The surface that this minibinder covers on prefoldin subunit 1 from leotiomyceta combines helices, bearing both charged and nonpolar side chains, with a pair of short strands. The 92-residue binder lays a long loop over the helical part and meets the strands with a strand and a helix of its own. All structures and effects on binding described here come from computation rather than measurement.

Target sequence: MSIPNEALQKILQEIEARAIASQQQIGVTKAQITTKQRDIRMLQLTSKELAGLPSETPVYEGVGKMFVNVPIDTVNKRLTRESAEAALDITNLEKKLHYHETTHKNSRENLEQILKSGGRA

Starting binder: GVPPTAEDEADYAEIERIERRLRRRGFRLHPVIFQEVPEEDGGTVLVPIVPPLPEDEEGDPEAIEAYADMLEAIRLLGRIARRYFRRARALQ

Predicted starting complex, target first:
Amino acid sequence: MSIPNEALQKILQEIEARAIASQQQIGVTKAQITTKQRDIRMLQLTSKELAGLPSETPVYEGVGKMFVNVPIDTVNKRLTRESAEAALDITNLEKKLHYHETTHKNSRENLEQILKSGGRA
Amino acid sequence: GVPPTAEDEADYAEIERIERRLRRRGFRLHPVIFQEVPEEDGGTVLVPIVPPLPEDEEGDPEAIEAYADMLEAIRLLGRIARRYFRRARALQ
Repeated sequence: MSIPNEALQKILQEIEARAIASQQQIGVTKAQITTKQRDIRMLQLTSKELAGLPSETPVYEGVGKMFVNVPIDTVNKRLTRESAEAALDITNLEKKLHYHETTHKNSRENLEQILKSGGRA
Repeated sequence: GVPPTAEDEADYAEIERIERRLRRRGFRLHPVIFQEVPEEDGGTVLVPIVPPLPEDEEGDPEAIEAYADMLEAIRLLGRIARRYFRRARALQ
């Protein structure tokens, strides 16, 4: 059994660290997507509950430590805007997920290539 | 407006703890909306609008626990709201 030289060991450690970091980012990004998907579902369910009320019904929201009467239409517009923002966030997170998945795949392939080459020493 | 009491501040602190717990687990405490509902005695009460647990989460223990946390936060905020409007009426 041959022992890799110090330069080779450092290169392998760096590639392995990159693979681990990208794998961690895959997990983080997937969790962020799941959270945004839950947000959209809760916004949709809240909007459905509001739709059961007459359109002129006054409702209250907490603003700071106060409660403010707001029209249902104003609340619905905010829920729609927040849902659209979350959907856009998911699209951007899916691009980040693809980037991290590609980085992880490339790191693994690079590691395999170096290990095959170093195995001849 | 009407300033919070010490009881309100304690309830707000507990709501904040619940919100941090939810966020750590990947859930968000959404703003609570209240409907004003008349009572038989001529007064009114604020009733929170509570969305149901999503159907696709009914089998997920983490989602069920988060929903329970959300309900507790809603209960605390409802208690704050009741005190707020009682004090507001007393000033009239």

Each trial mutates the parent, the best design up to that point. Mutated residues belong to the binder, and the partners they touch belong to the target.

The first trial changes phenylalanine 34 to isoleucine and proline 51 to tyrosine. Strand residue Phe34 pairs its backbone with Tyr60 and rests on Phe67, while loop residue Pro51 lies on Met42 and Leu45. Predicted affinity is lower, so the starting design remains the parent. Both replacements keep those partners, but binder Pro52 leaves Leu45, suggesting that the loop may depend on proline's rigidity.

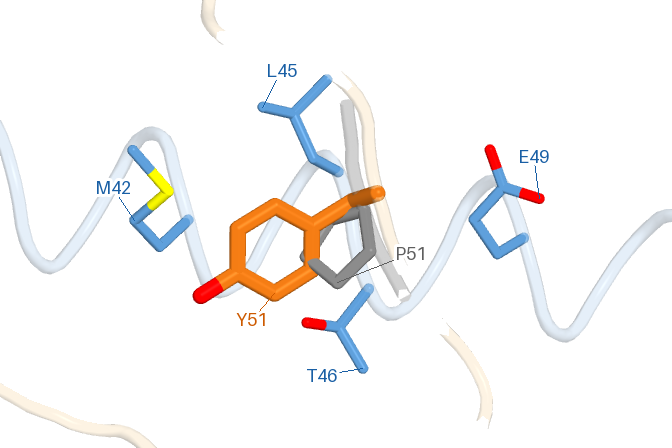
Proline 51 to tyrosine is shown near target Met42, Leu45, Thr46 and Glu49, with the old side chain gray, the new one orange and target residues blue. Throughout, dashed lines are the polar contacts of just the one model drawn; only those that persist from model to model count as bonds in the text.

Glycine 26 to serine is paired with alanine 81 to isoleucine. The Gly26 backbone hydrogen-bonds to Thr35 and Arg38 from a loop, and Ala81, in the second helix, touches Phe67. The design ranks about level with the parent, which is retained. Serine preserves the bonds and reaches Thr34. Isoleucine still meets Phe67, but binder Phe34 and Leu77 lose it, so gains and losses may cancel.

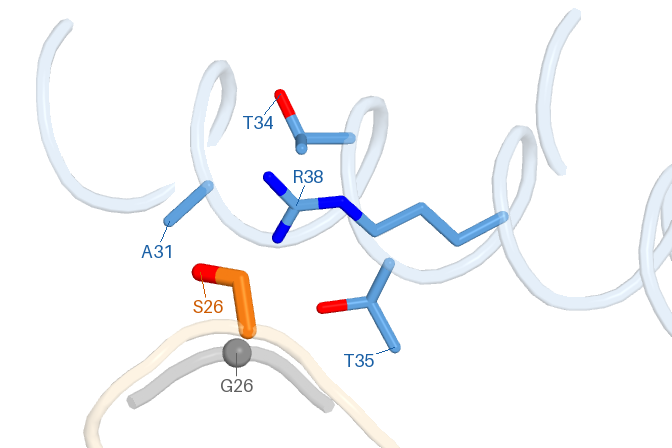
Glycine 26 to serine is shown beside target Ala31, Thr34, Thr35 and Arg38.

The next trial takes histidine 30 to proline and aspartate 41 to glutamate. Loop residue His30 hydrogen-bonds to Asp39 and lies against Met42 and Leu43; Asp41 has no stable partner. The pair is expected to enhance affinity, and this design becomes the parent. Pro30 keeps only Met42, but binder Pro31 now settles on Leu43 and Leu79, and binder Phe34 gains packing on Tyr60. A stiffer loop may suit this nonpolar patch, although Glu41, still without a partner, could also contribute.

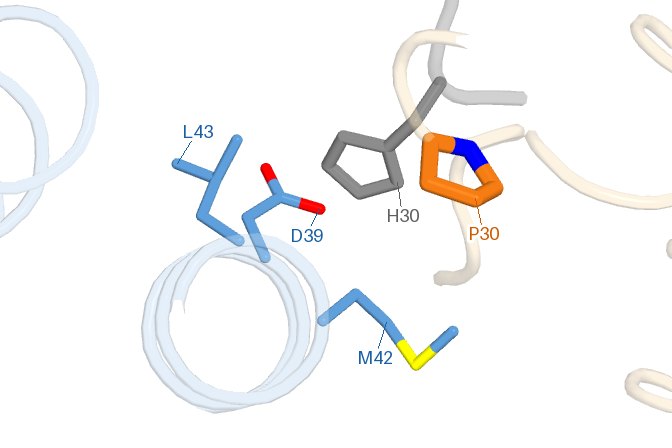
Histidine 30 to proline is shown with target Asp39, Met42 and Leu43.

Arginine 28 to glutamine is then combined with alanine 81 to threonine. From its loop, Arg28 leans on Thr35 and Asp39, near the like-charged Lys36, while Ala81 touches Phe67. Predicted affinity is far lower, and both are discarded. Gln28 only grazes Asp39, Thr81 stays on Phe67, and binder Pro31 loses Leu79. Removing a positive charge near Asp39 and placing a hydroxyl against an aromatic ring are both plausible costs.

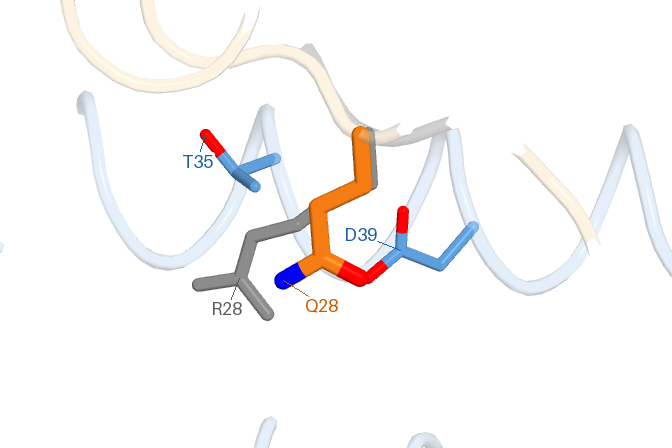
Arginine 28 to glutamine is shown near target Thr35 and Asp39.

Phenylalanine 34 to leucine and tyrosine 84 to glutamine alter residues that share Phe67; Phe34 also covers Tyr60, and helical Tyr84 covers Met66. Little change in affinity is expected, and the parent stands. Leucine keeps the strand pairing and both aromatic partners. Gln84 hydrogen-bonds to the backbone of Lys65 and Phe67, which may compensate for the packing it gives up.

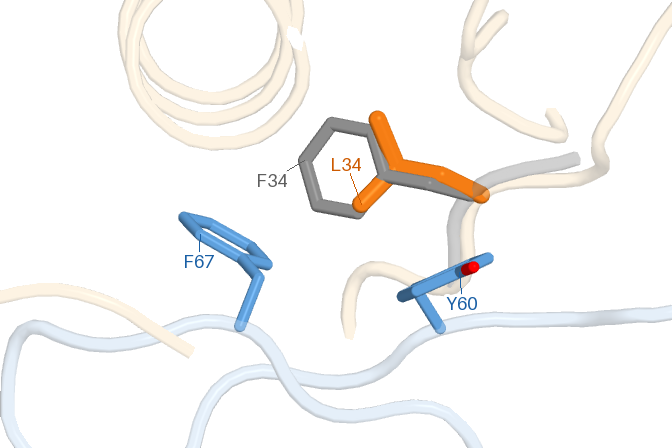
Phenylalanine 34 to leucine is shown against target Tyr60 and Phe67.

Tyrosine 84 to glutamine recurs, now with proline 54 to asparagine. In the parent, Tyr84 covers Met66 and Phe67, and loop residue Pro54 sits on Met42 and Leu45. This combination ranks lower and is set aside. Gln84 bonds to the Lys65 backbone and touches Phe67, while Asn54 trades its nonpolar partners for a hydrogen bond to Arg41. Since Gln84 is tolerated in the preceding trial, losing the proline is the likelier cause.

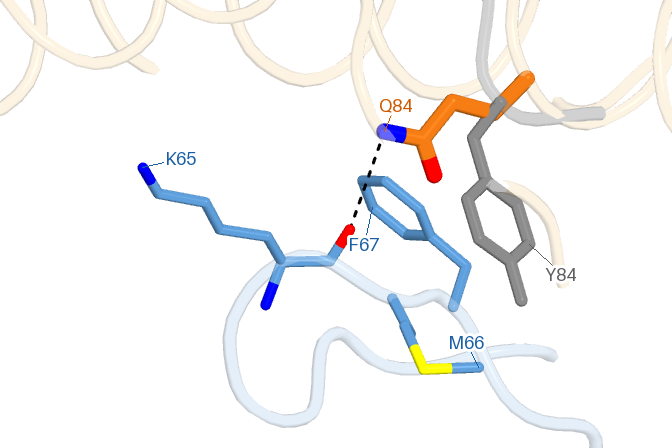
Tyrosine 84 to glutamine is shown beside target Lys65, Met66 and Phe67.

Another trial changes glutamine 35 to proline and leucine 53 to arginine. Strand residue Gln35 touches target Leu53 and Thr57, whereas the binder's own Leu53, in a loop, has no lasting contact. Predicted affinity is higher, and both mutations pass into a new parent. Pro35 retains target Leu53, binder Glu36 gains packing on Pro58 while losing a hydrogen bond to Tyr60, and binder Ile49 reaches Leu50. Proline may hold the strand in a favorable shape, but its effect cannot be separated from that of Arg53, which has no steady partner.

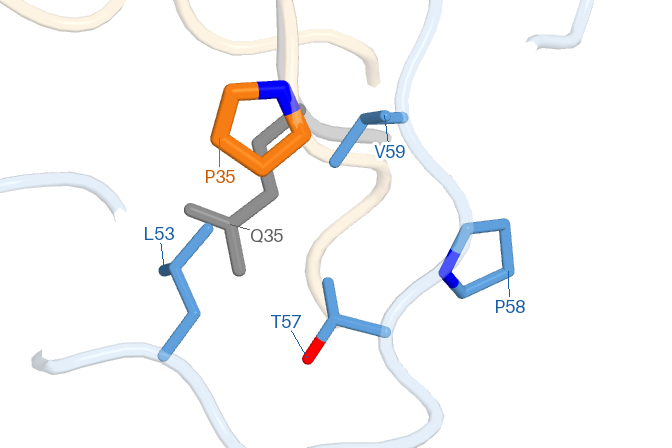
Glutamine 35 to proline is shown with target Leu53, Thr57, Pro58 and Val59.

Isoleucine 49 to valine and phenylalanine 85 to leucine shrink a loop residue lying on Glu49 and Leu50 and a helical one lying on Tyr60. The ranking hardly moves, so neither is adopted. Val49 keeps only Glu49, and Leu85 has no steady contact. Elsewhere binder Ile33 picks up Leu50 and binder Glu57 forms a salt bridge with Arg41, perhaps offsetting the losses.

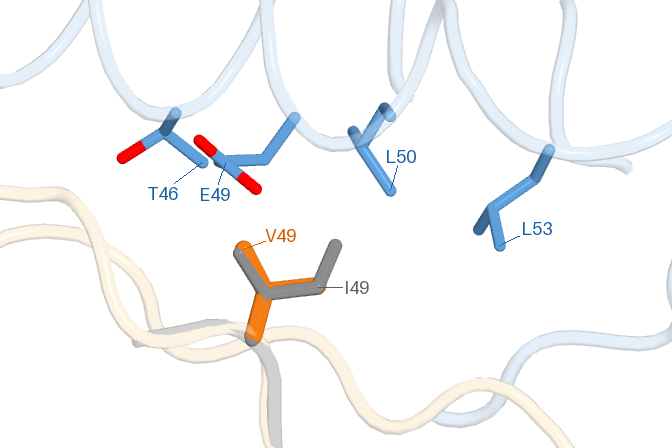
Isoleucine 49 to valine is shown near target Thr46, Glu49, Leu50 and Leu53.

In the second helix, alanine 81 to methionine and phenylalanine 85 to tyrosine enlarge residues facing Phe67 and Tyr60, respectively. Together they are expected to reduce affinity, leaving the parent in place. Met81 spans both rings and Tyr85 stays on Tyr60, but binder Tyr84 loses Met66. The added bulk may disturb how the helix sits.

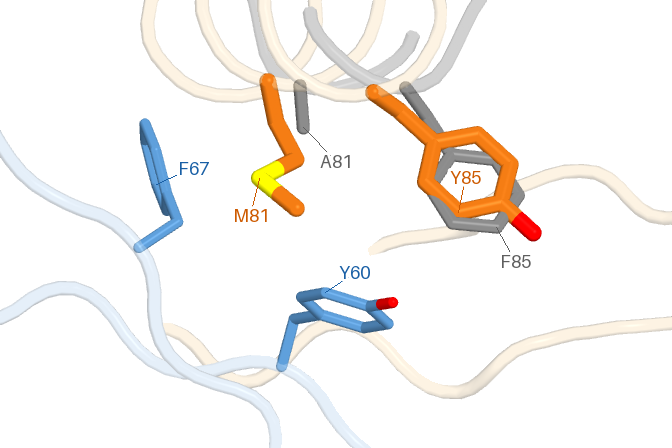
Alanine 81 to methionine and phenylalanine 85 to tyrosine are shown with target Tyr60 and Phe67.

Isoleucine 33 to threonine is tried with glutamate 36 to isoleucine. Just before the binder strand, Ile33 nestles among Val59, Glu61 and Val75; within it, Glu36 pairs its backbone with Pro58 and lies on Pro58 and Tyr60. The variant ranks far lower and is dropped. Ile36 keeps these contacts, but Thr33 loses Val75 and binder Leu46 leaves Tyr60. A smaller, polar side chain probably suits the valine-lined site poorly.

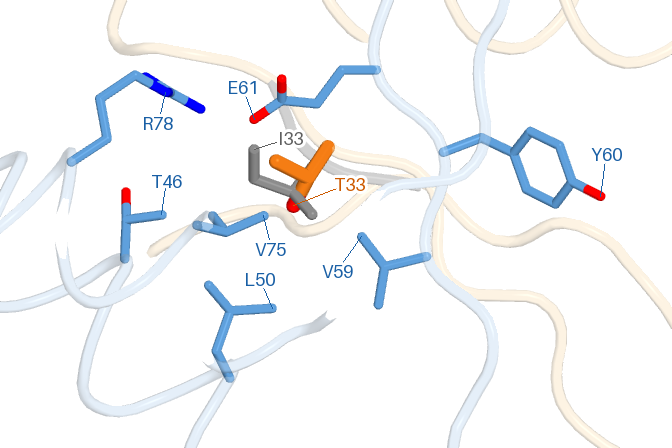
Isoleucine 33 to threonine is shown among target residues including Val59, Glu61 and Val75.

Isoleucine 49 to tryptophan and proline 51 to threonine affect the loop where Ile49 meets Glu49 and Leu50, and Pro51 meets Met42 and Leu45. A large reduction in affinity is predicted, and the parent is kept. Trp49 merely brushes Glu49, Thr51 has no stable partner, and binder Pro54 loses Arg41 and Met42. The loop appears to fit the helix less closely, whether through tryptophan's bulk or the missing proline.

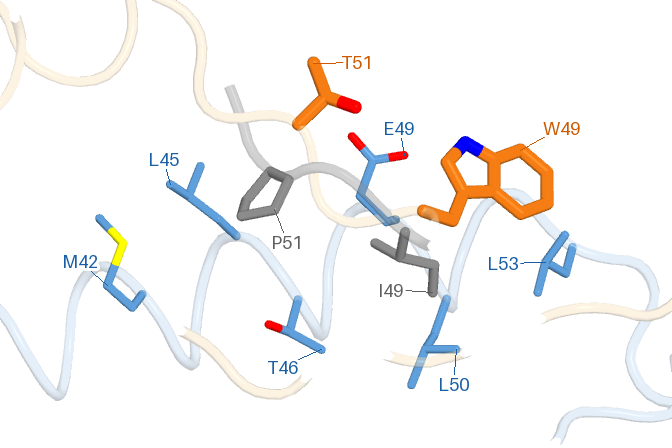
Isoleucine 49 to tryptophan and proline 51 to threonine are shown near target Met42, Leu45, Glu49 and Leu50.

Glutamate 9 to lysine is accompanied by valine 50 to leucine. Glu9, in the first helix, forms a salt bridge with Lys65, while loop residue Val50 scarcely reaches Glu49. Here predicted affinity is much lower, and neither mutation is carried forward. Lys9 loses the bridge, and Leu50 only skims Met42 and Leu45. Charge reversal near Lys65 is a likely cost, though binder Pro31 also loses Leu43 and Leu79, so a shifted loop may share responsibility.

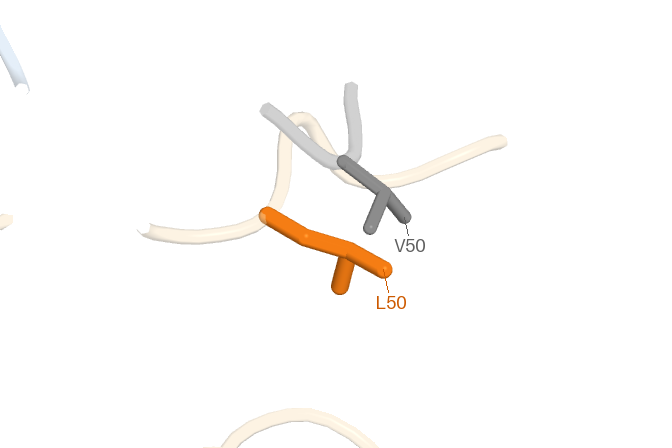
Valine 50 to leucine is shown with no target residue close enough to be drawn.

The following trial changes arginine 25 to glutamate and phenylalanine 34 to tyrosine. Arg25, in the first helix, grazes Arg38, and Phe34 rests on Tyr60 and Phe67. Predicted affinity is essentially unchanged, and the parent stays. Tyr34 preserves the packing and strand pairing. Glu25 remains marginal to Arg38, which may explain why an opposite charge brings no evident benefit.

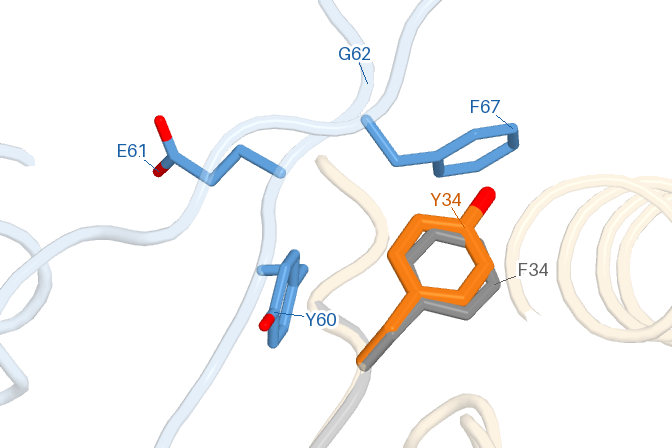
Phenylalanine 34 to tyrosine is shown with target Tyr60, Glu61, Gly62 and Phe67.

Proline 31 to glutamine and isoleucine 33 to phenylalanine replace loop residues that touch Leu43 and Leu79, and Val59, Glu61 and Val75, respectively. The result ranks alongside the parent without replacing it. Gln31 exchanges its packing for hydrogen bonds to Arg78 and Glu82, while Phe33 keeps its partners and adds Thr46, Arg78 and Leu79. The larger ring may make up for the cover that proline provided.

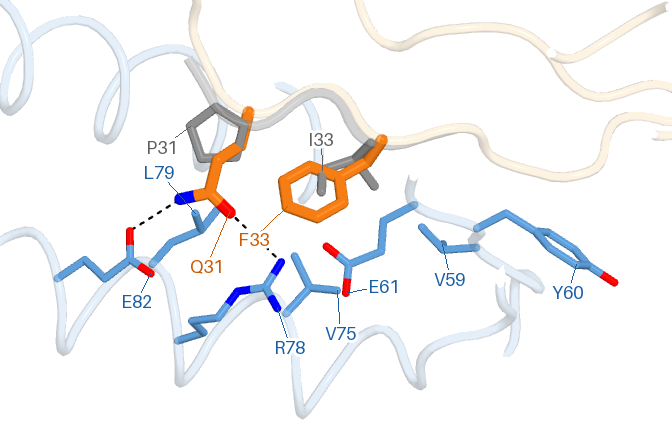
Isoleucine 33 to phenylalanine and proline 31 to glutamine are shown near target Val59, Val75, Arg78, Leu79 and Glu82.

Proline 30 to arginine is joined by isoleucine 80 to valine. Pro30 lies on Met42, and helical Ile80 on Phe67. These mutations are expected to reduce affinity and are not kept. Val80 retains Phe67. Arg30 touches Leu43 and forms a salt bridge with Glu82, but approaches the like-charged Arg78, and binder Pro31 loses Leu43 and Leu79. Repulsion and poorer loop packing may outweigh the bridge.

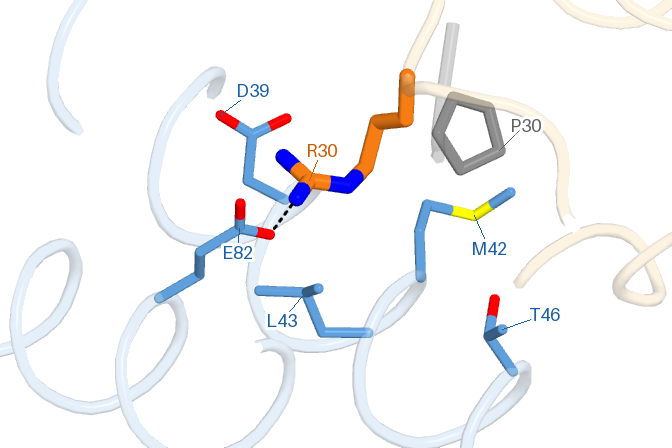
Proline 30 to arginine is shown with target Asp39, Met42, Leu43, Thr46 and Glu82.

Isoleucine 80 to valine is also tried with glutamate 36 to leucine, altering residues that rest on Phe67 and on Pro58 and Tyr60, respectively. No appreciable change in affinity is predicted, so the parent continues. Both keep their contacts, including the backbone pairing with Pro58. Their tolerance suggests that Arg30 and Thr33 are the more damaging members of the earlier pairs involving these positions.

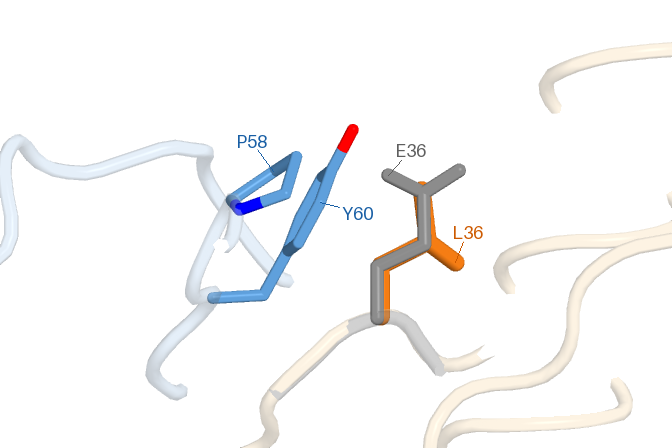
Glutamate 36 to leucine is shown against target Pro58 and Tyr60.

Glutamate 36 to aspartate and leucine 46 to tyrosine modify the two binder strands, where both original residues touch Tyr60 and Glu36 also pairs with Pro58. The design ranks lower and is not adopted. Asp36 keeps its contacts, whereas Tyr46 has no steady partner. Lost packing on Tyr60 is a plausible reason, although aspartate's weak preference for strands could also matter.

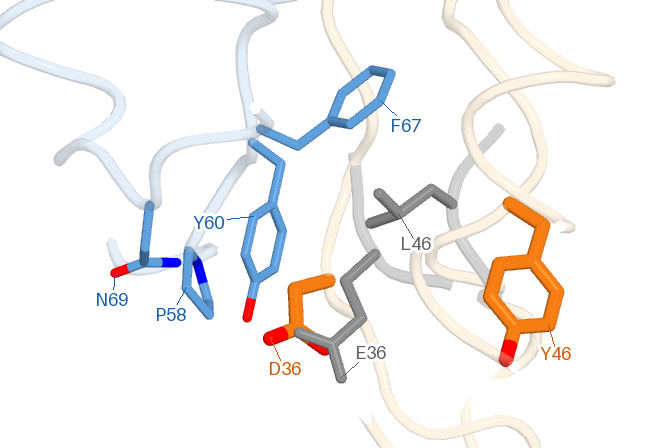
Glutamate 36 to aspartate and leucine 46 to tyrosine are shown near target Pro58, Tyr60, Phe67 and Asn69.

The best design overall carries histidine 30 to proline, glutamine 35 to proline, aspartate 41 to glutamate and leucine 53 to arginine. It ranks far higher than the starting binder, and its interface is predicted with confidence.

Final binder: GVPPTAEDEADYAEIERIERRLRRRGFRLPPVIFPEVPEEEGGTVLVPIVPPRPEDEEGDPEAIEAYADMLEAIRLLGRIARRYFRRARALQ

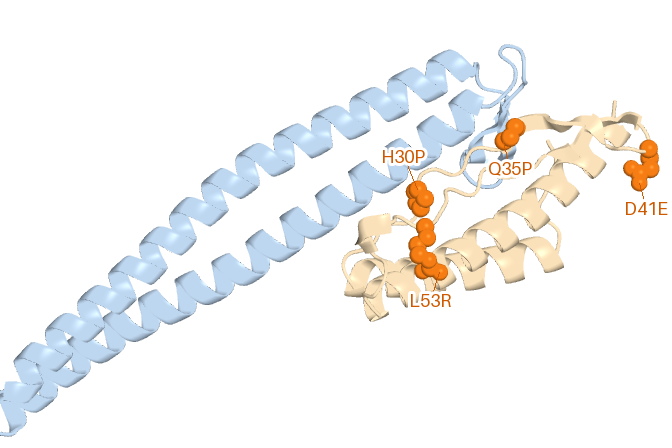
The final complex is shown with the target pale blue, the binder pale orange and the side chains that differ from the start as orange spheres.

Against this target, the predictions favor rigid, nonpolar loops over the helices: binder prolines 30, 51 and 54 around target Met42 and Leu45, with Pro31 on target Leu43 and Leu79. Binder position 33 appears to need a substantial hydrophobic side chain for target Val59 and Val75. The binder strand pairs with target Tyr60 and Pro58, with proline favored at 35 and phenylalanine, leucine or tyrosine tolerated at 34. Binder Leu46, Ile80, Ala81, Tyr84 and Phe85 complete the cover over target Tyr60 and Phe67. At the margins, the predictions support keeping binder Glu9 opposite target Lys65 and binder Arg28 near target Asp39.

They disfavor replacing the prolines at binder positions 30, 51 and 54, a small polar residue at 33, a positive charge at 9, bulky aromatics at 46 or 49, and enlarging 81 and 85 together. Because every trial combines mutations, these preferences remain inferences, but they point toward preserving close nonpolar packing rather than trading it for additional polar contacts.